# Refining a nanobody against YaaA

The starting design is a nanobody modelled against the peroxide stress protein YaaA from Lactobacillales. Every effect on binding described here, like every structure, comes from calculation rather than experiment.

Target sequence: MNIIISPSKEMTSTDSQQPAIHLYNGLQFRYLRENLTNEDFSFLNQQLHIISAEHGLLRPLDEIGAYRRDFTEKGLYKKWNDQIYQALVKEGRTILNVASDEFSKTITRYATPEDHIVSVSFFERDSEGHLKKHSTISKKGRGQLVNFIARKRVTNLTDIKSFTDMGYQFSETESGPINWVFIRPKGA

Starting nanobody: QVQLVESGGGLVQAGGSLRLSCAASGSDGDILEMGWYRQAPGKERELVAAITKDHVWIYADSVKGRFTISRDNAKNTVYLQMNSLKPEDTAVYYCNFWYIRESGDDIDFSHYWGKGTPVTVSS

This is the structural model for those sequences.
Amino acid sequence: MNIIISPSKEMTSTDSQQPAIHLYNGLQFRYLRENLTNEDFSFLNQQLHIISAEHGLLRPLDEIGAYRRDFTEKGLYKKWNDQIYQALVKEGRTILNVASDEFSKTITRYATPEDHIVSVSFFERDSEGHLKKHSTISKKGRGQLVNFIARKRVTNLTDIKSFTDMGYQFSETESGPINWVFIRPKGA
Amino acid sequence: QVQLVESGGGLVQAGGSLRLSCAASGSDGDILEMGWYRQAPGKERELVAAITKDHVWIYADSVKGRFTISRDNAKNTVYLQMNSLKPEDTAVYYCNFWYIRESGDDIDFSHYWGKGTPVTVSS
Repeated sequence: MNIIISPSKEMTSTDSQQPAIHLYNGLQFRYLRENLTNEDFSFLNQQLHIISAEHGLLRPLDEIGAYRRDFTEKGLYKKWNDQIYQALVKEGRTILNVASDEFSKTITRYATPEDHIVSVSFFERDSEGHLKKHSTISKKGRGQLVNFIARKRVTNLTDIKSFTDMGYQFSETESGPINWVFIRPKGA
Repeated sequence: QVQLVESGGGLVQAGGSLRLSCAASGSDGDILEMGWYRQAPGKERELVAAITKDHVWIYADSVKGRFTISRDNAKNTVYLQMNSLKPEDTAVYYCNFWYIRESGDDIDFSHYWGKGTPVTVSS
């Protein structure tokens, strides 16, 4: 199973290169790394990919330096065209999309019927039953899902539905076959 | 409110082709997924194919290579081209549109189903 995630604008302060999974330091990555061992990161390195506007398709343990670039820069989608997609599908065609649209577009635009792509979304339900969406909710949920994958040695899509960390539950009623929805109580 | 109208079903010989259409009238926010499901007598409803606004699709293993899902955004219409039909494809075919509506921070999901269009494949 291939897993894709977004990078982070927030990066650790350093003059030297370091593994991408440790360089990126936004909220998603802080939740992702929580209580993981080196063995857990080695496991993630087999399945997890970080999409970078600067570097293309990264593995967690690839050493990179700090940079500033994202797909809001004109012409970058055209520059990359299908190169990130082609690099990813060399590893397999079952893809768990945990990335935001800005980055996942580099994959989904080129998808074929041979590809099996599932996207995940995270929401909180308030005390009145209303579903809430916010970038913070999304970043926390994405990071915690990847942390769960590492800790439980998840290698297939069906096991993703067992994600219950921080009170999340897979919602059958809110999910489609391609877009999977996880909901937790607000404040959990 | 959304109303879905299917068309294109009927009786066809094995090896033949049919094209199903499903058009939505009305609106309930943005369409996330459109899909085709089927239910044969005595069986549970099953996914046949689905497609998203982001050009991602899925097919049931039993129809891969024979069926093609497509969409026309200008007409809010989803299609199912069914080729090399087999008696096992005999079922009532239902379209489904899945909507998301955002209002501030609030999210609502809605699923709408067509009434179904029968497909019979004779041997």

Numbering runs sequentially along each chain, without an antibody scheme. In CDR1, E33 hydrogen-bonds to the target's I178 and N179, while framework L47 rests against target P177. CDR2 covers a patch including target T108, P113, I117 and I178. In CDR3, I107 and F109 lie against target F123 and L131, and E102 and D106 form salt bridges with target K133 and K132, respectively.

Each variant is built from and compared with the incumbent, the best design so far.

## Variant 1

I107→L and F109→H alter two CDR3 residues that share target F123 and L131. Predicted binding is far weaker. L107 lacks the backbone hydrogen bond to target L131, and H109 bonds to target E174 but leaves L131 and V181. Loosening CDR3 at both positions probably outweighs the new bond.

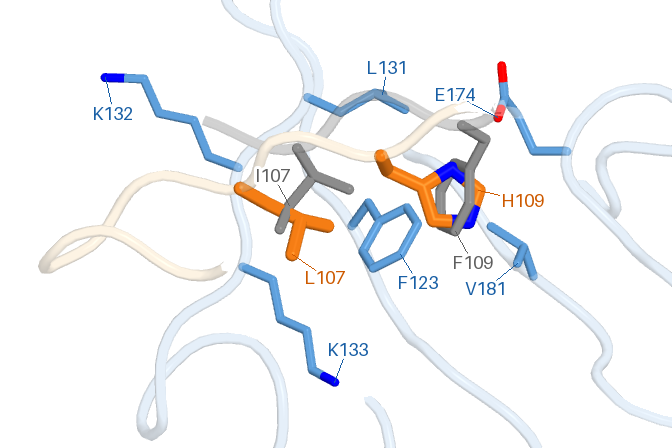
I107→L and F109→H near target F123, L131 and E174, with old side chains gray, new ones orange and target residues blue. Throughout, dashed lines are the polar contacts of just the one model drawn; some don't hold up in repeat predictions, and the text doesn't count them.

## Variant 2

T52→K puts a charge beside target I178, and F109→W enlarges the ring touching target F123, L131, E174 and V181. The calculation strongly disfavors the pair. No reliable pose emerges, so crowding by either side chain is only a guess.

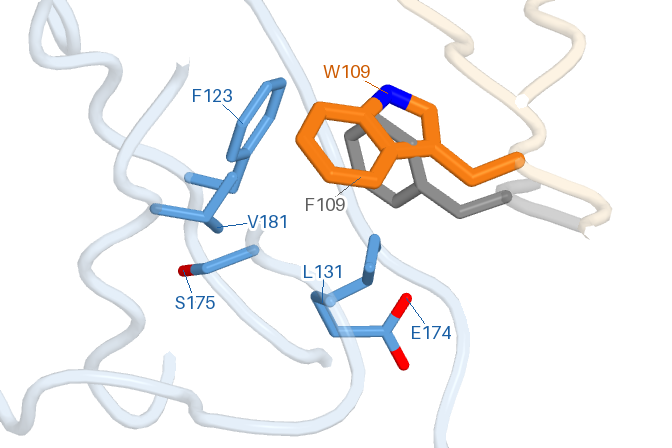
F109→W, overlaid on the incumbent's pose, near target F123, L131 and V181.

## Variant 3

T52→H changes the same neighbor of target I178, while D106→E lengthens the acid paired with target K132. Predicted binding is essentially unchanged, and the incumbent stays. H52 hydrogen-bonds to target N179. E106 keeps the salt bridge and bonds to target H130, but repulsion from nearby target D126 may offset these gains.

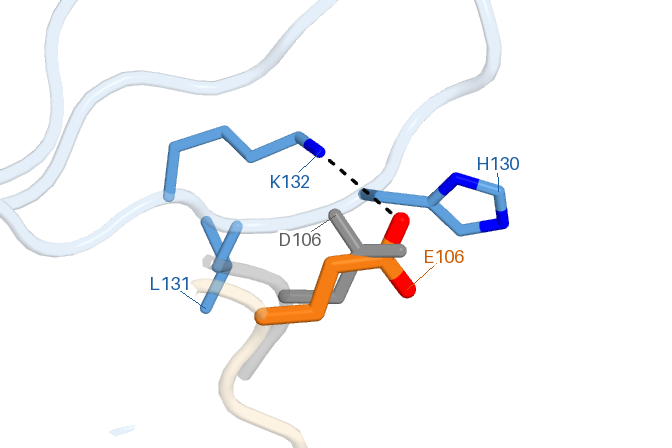
D106→E beside target H130, L131 and K132.

## Variant 4

L32→I alters a CDR1 residue grazing target N179, and I107→K replaces one nestled against target F123, L131 and K133. This variant ranks far worse and cannot be placed confidently. Lysine plausibly suits neither the hydrophobic patch nor the neighboring positive charge, though its effect is not isolated.

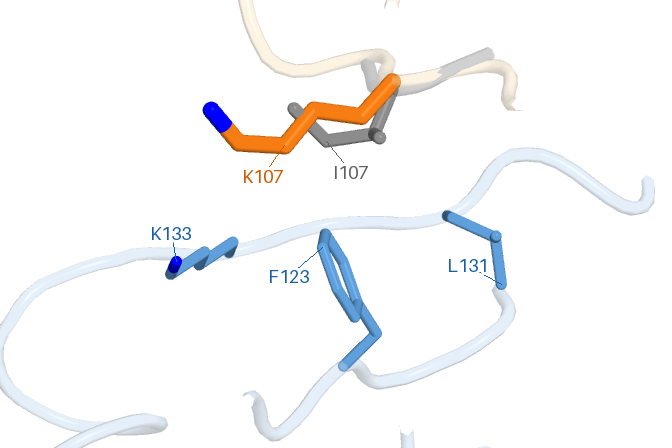
I107→K among target F123, L131 and K133.

## Variant 5

E33→P replaces a hydrogen-bond partner of target I178 and N179, I51→R a marginal neighbor of I178, and F109→P the ring against target F123. Together they are predicted to destabilize the complex severely. The pose is uncertain; the prolines may distort the backbone while removing useful side chains.

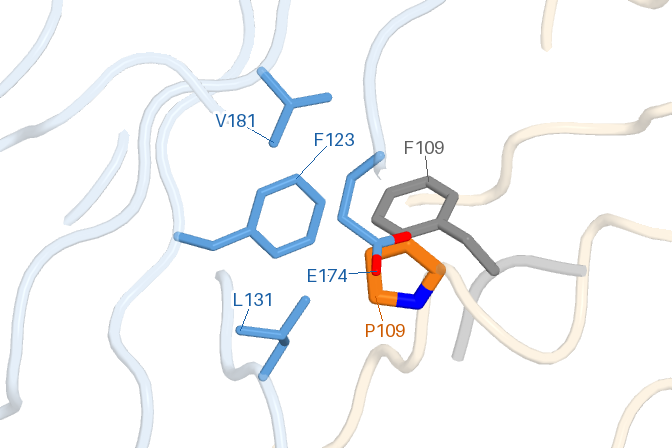
F109→P with target F123, L131, E174 and V181.

## Variant 6

In CDR2, A50→F enlarges a residue skimming target P177 and I178, and I58→W one touching target H116 and I178. Predicted binding is much weaker, with no dependable pose. There may be too little room here for two new aromatic side chains.

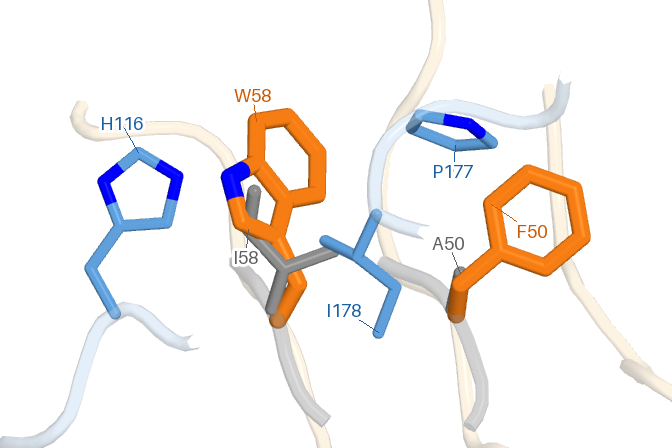
I58→W and A50→F near target H116, P177 and I178.

## Variant 7

L32→F enlarges the residue grazing target N179, and D106→S removes the charge paired with target K132. The ranking hardly moves, so neither is kept. F32 settles against N179 and S106 hydrogen-bonds to K132. The binder's D105 takes over the salt bridge, perhaps cushioning its loss.

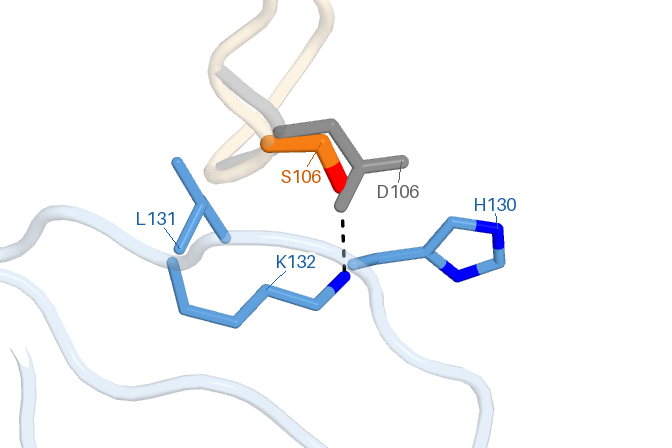
D106→S beside target H130, L131 and K132.

## Variant 8

V56→L acts beside target T108 and I117, I58→V beside target H116 and I178, and I107→V beside target F123, L131 and K133. The calculation favors the trio, which becomes the incumbent.

L56 keeps the same partners, and V107 gives up packing against L131 but retains the backbone bond. The binder's V58 and A50 now reach target P177, and W98 reaches target V181. Resizing these hydrophobic side chains probably improves the overall fit, though no single mutation can be credited.

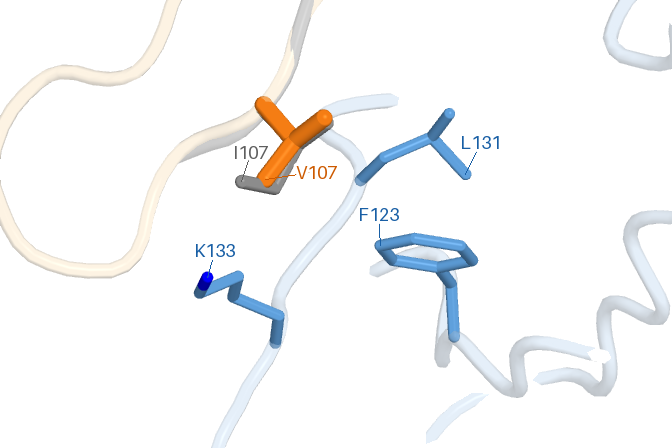
I107→V among target F123, L131 and K133.

## Variant 9

L56→Y brings a ring to target T108 and I117, while D105→G alters a residue whose backbone bonds to target K133. The pair is predicted to impair binding. Y56 adds a hydrogen bond to target S119 and G105 keeps the backbone bond, but V58 loses target P177 and D106 its packing against target K132. Tyrosine's bulk or glycine's flexibility could be responsible.

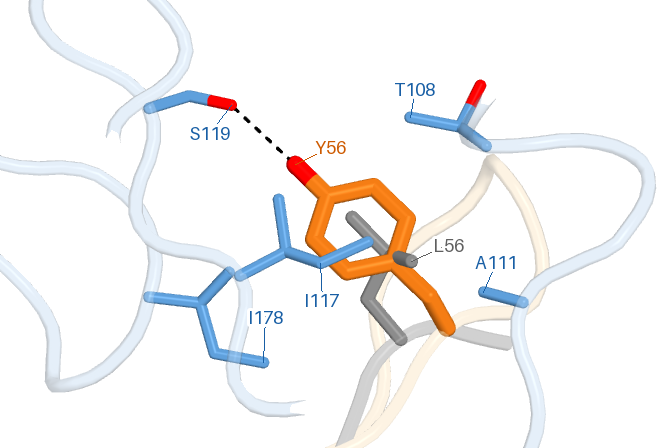
L56→Y near target T108, I117, S119 and I178.

## Variant 10

E33→D shortens the acid bonded to target I178 and N179. W98→L shrinks a CDR3 residue spread across target E174, S175, G176, N179 and V181. The variant ranks better, and both mutations carry forward.

D33 keeps a hydrogen bond to N179, L98 only brushes the target, and V58 loses target H116 and P177. These sparser contacts do not explain the gain; smaller side chains might relieve strain.

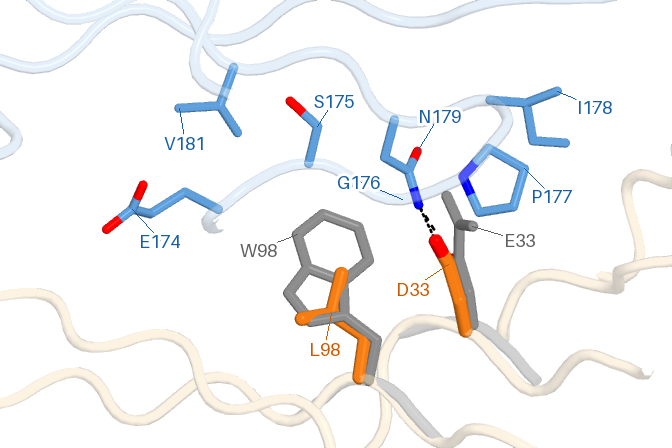
E33→D and W98→L along target E174 through N179.

## Variant 11

S110→K changes a CDR3 residue with no lasting target contact, and H111→N one bonded to the backbone of target S175. The combination is strongly disfavored by the calculation. K110 finds no steady partner, and N111 bonds to the backbone of target T173 instead. This small shift leaves the large penalty unexplained.

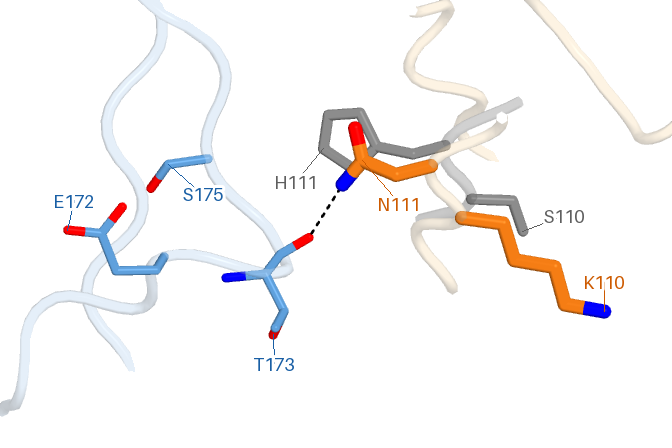
H111→N and S110→K near target E172, T173 and S175.

## Variant 12

D105→F and D106→M replace the acids at target K133 and K132, while F109→Y adds a hydroxyl to the ring against target F123. Predicted binding is weaker. F105 reaches target H134 and Y109 keeps the ring's partners, but M106 cannot form a salt bridge. Removing both acids beside the target's lysines is a plausible cause.

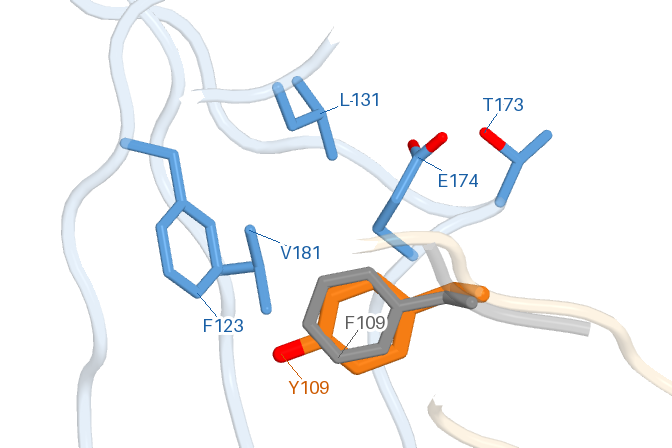
F109→Y with target F123, L131, E174 and V181.

## Variant 13

T52→E places an acid against target I178, L98→I reshapes a light contact near target G176, and F109→L removes the ring from target F123, L131 and V181. This set ranks worse. E52 still touches I178 and I98 remains peripheral, while L109 retains only target E174. Losing hydrophobic contact without a compensating polar bond may contribute.

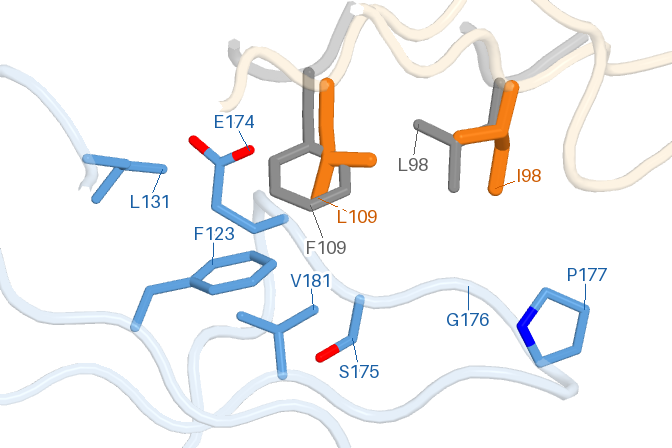
F109→L and L98→I near target F123, E174, G176 and V181.

## Variant 14

D33→L replaces the acid bonded to target N179, and F109→D puts an acid beside target F123 and E174. These mutations are predicted to impair binding greatly, and no trustworthy pose results. Leucine's side chain cannot hydrogen-bond, and aspartate may be repelled by target E174.

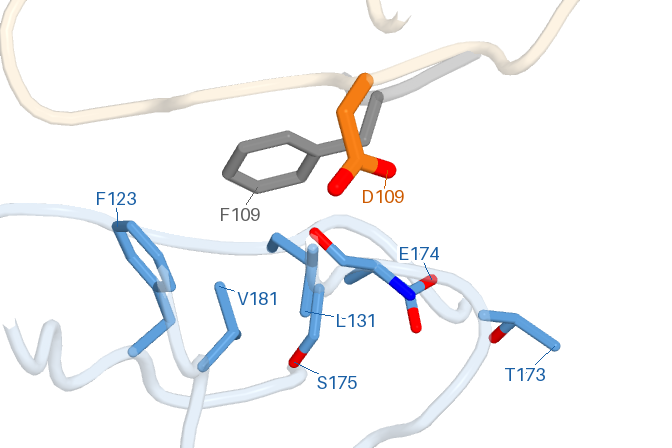
F109→D, overlaid on the incumbent's pose, near target F123, L131 and E174.

## Variant 15

W57→M replaces the CDR2 ring on target T112 and P113. D105→Q and H111→S alter residues bonded to the target backbone at K133 and S175, respectively. The calculation shows no real preference, and the incumbent stands. M57 keeps P113, Q105 keeps the backbone bond, and S111 disengages, suggesting that none of the old side chains is indispensable.

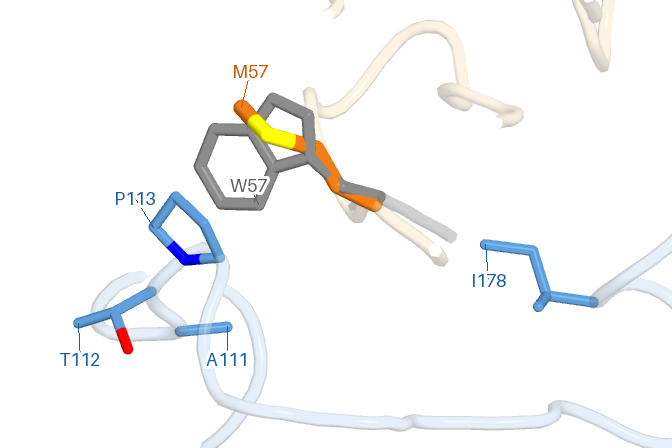
W57→M beside target T112 and P113.

## Variant 16

T52→S trims a methyl group beside target I178, and W57→T removes the ring lying on target T112 and P113. The pair is predicted to stabilize the complex and becomes the incumbent.

S52 still touches I178, while T57 makes only glancing contact. The binder's D33 gains packing against target G176 and P177 and a hydrogen bond to the I178 backbone. A slimmer CDR2 may let CDR1 settle closer to this loop.

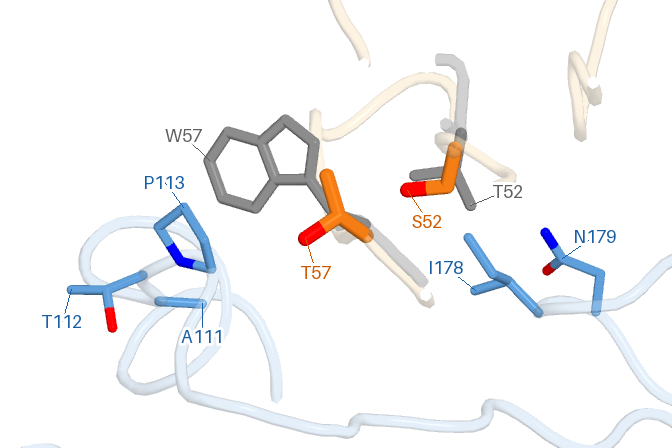
W57→T and T52→S near target T112, P113 and I178.

## Variant 17

D105→E lengthens the backbone partner of target K133, and F109→N swaps the ring against target F123, L131, E174 and V181 for an amide. It ranks about level with the incumbent, which is retained. N109 keeps F123 and hydrogen-bonds to E174, E105 reaches target H134, and V107 regains packing against L131. These additions may compensate for the missing ring.

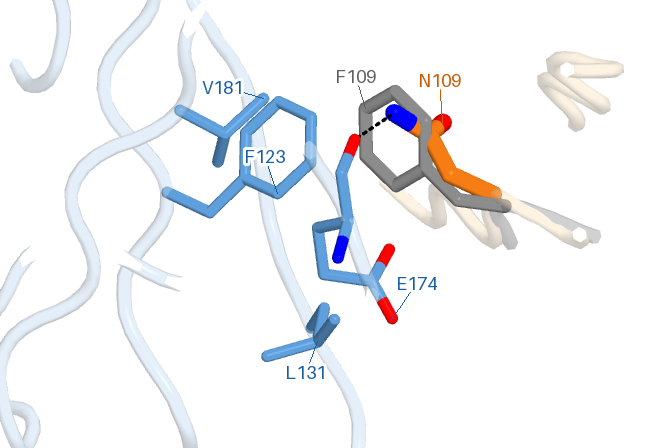
F109→N with target F123, L131, E174 and V181.

## Variant 18

L56→W enlarges the residue on target T108, I117 and I178, E102→Y replaces the acid paired with target K133, and H111→Q alters a partner of the target backbone at T173 and S175. Predicted binding is far weaker. Q111 preserves those bonds and W56 adds one to the I117 backbone, but Y102 scarcely reaches K133. The lost salt bridge and extra CDR2 bulk are both plausible causes.

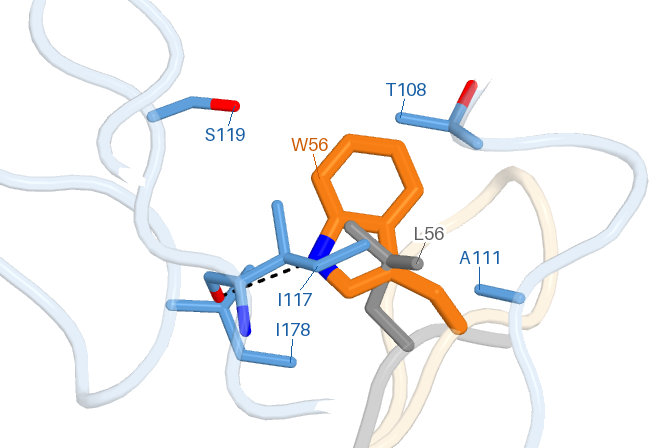
L56→W near target T108, I117 and I178.

## The resulting design

Variant 16 is the best overall and ranks far better than the start. It carries E33→D, T52→S, V56→L, W57→T, I58→V, W98→L and I107→V.

Final nanobody: QVQLVESGGGLVQAGGSLRLSCAASGSDGDILDMGWYRQAPGKERELVAAISKDHLTVYADSVKGRFTISRDNAKNTVYLQMNSLKPEDTAVYYCNFLYIRESGDDVDFSHYWGKGTPVTVSS

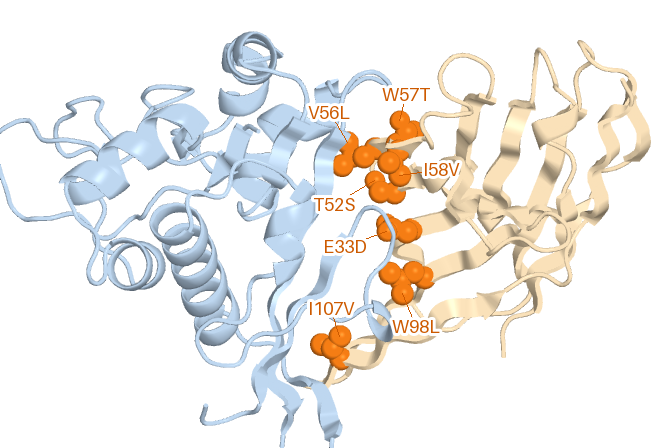
The final complex, with the target pale blue, the binder pale orange and side chains that differ from the start as orange spheres.

## What this target wants

Because mutations came in groups, preferences at single positions are inferences. Around target G176 through N179, the predictions favor a compact binder surface: a short hydrogen-bonding acid at 33, small residues at 50, 52 and 57, and moderate aliphatic ones at 56, 58 and 98.

In CDR3, they favor a β-branched hydrophobic residue at 107, backbone bonds from 105 and 107 to target K133 and L131, and acids at 102 and at 105 or 106 facing the target's lysines. Phenylalanine at 109 suits target F123, L131 and V181, although asparagine is tolerated alongside E105.

The predictions argue against bulky aromatics at binder positions 50, 56 and 58, charges at 107 or 109, prolines at 33 or 109, and stripping CDR3 of its acids. Extra contacts alone do not ensure stronger predicted binding.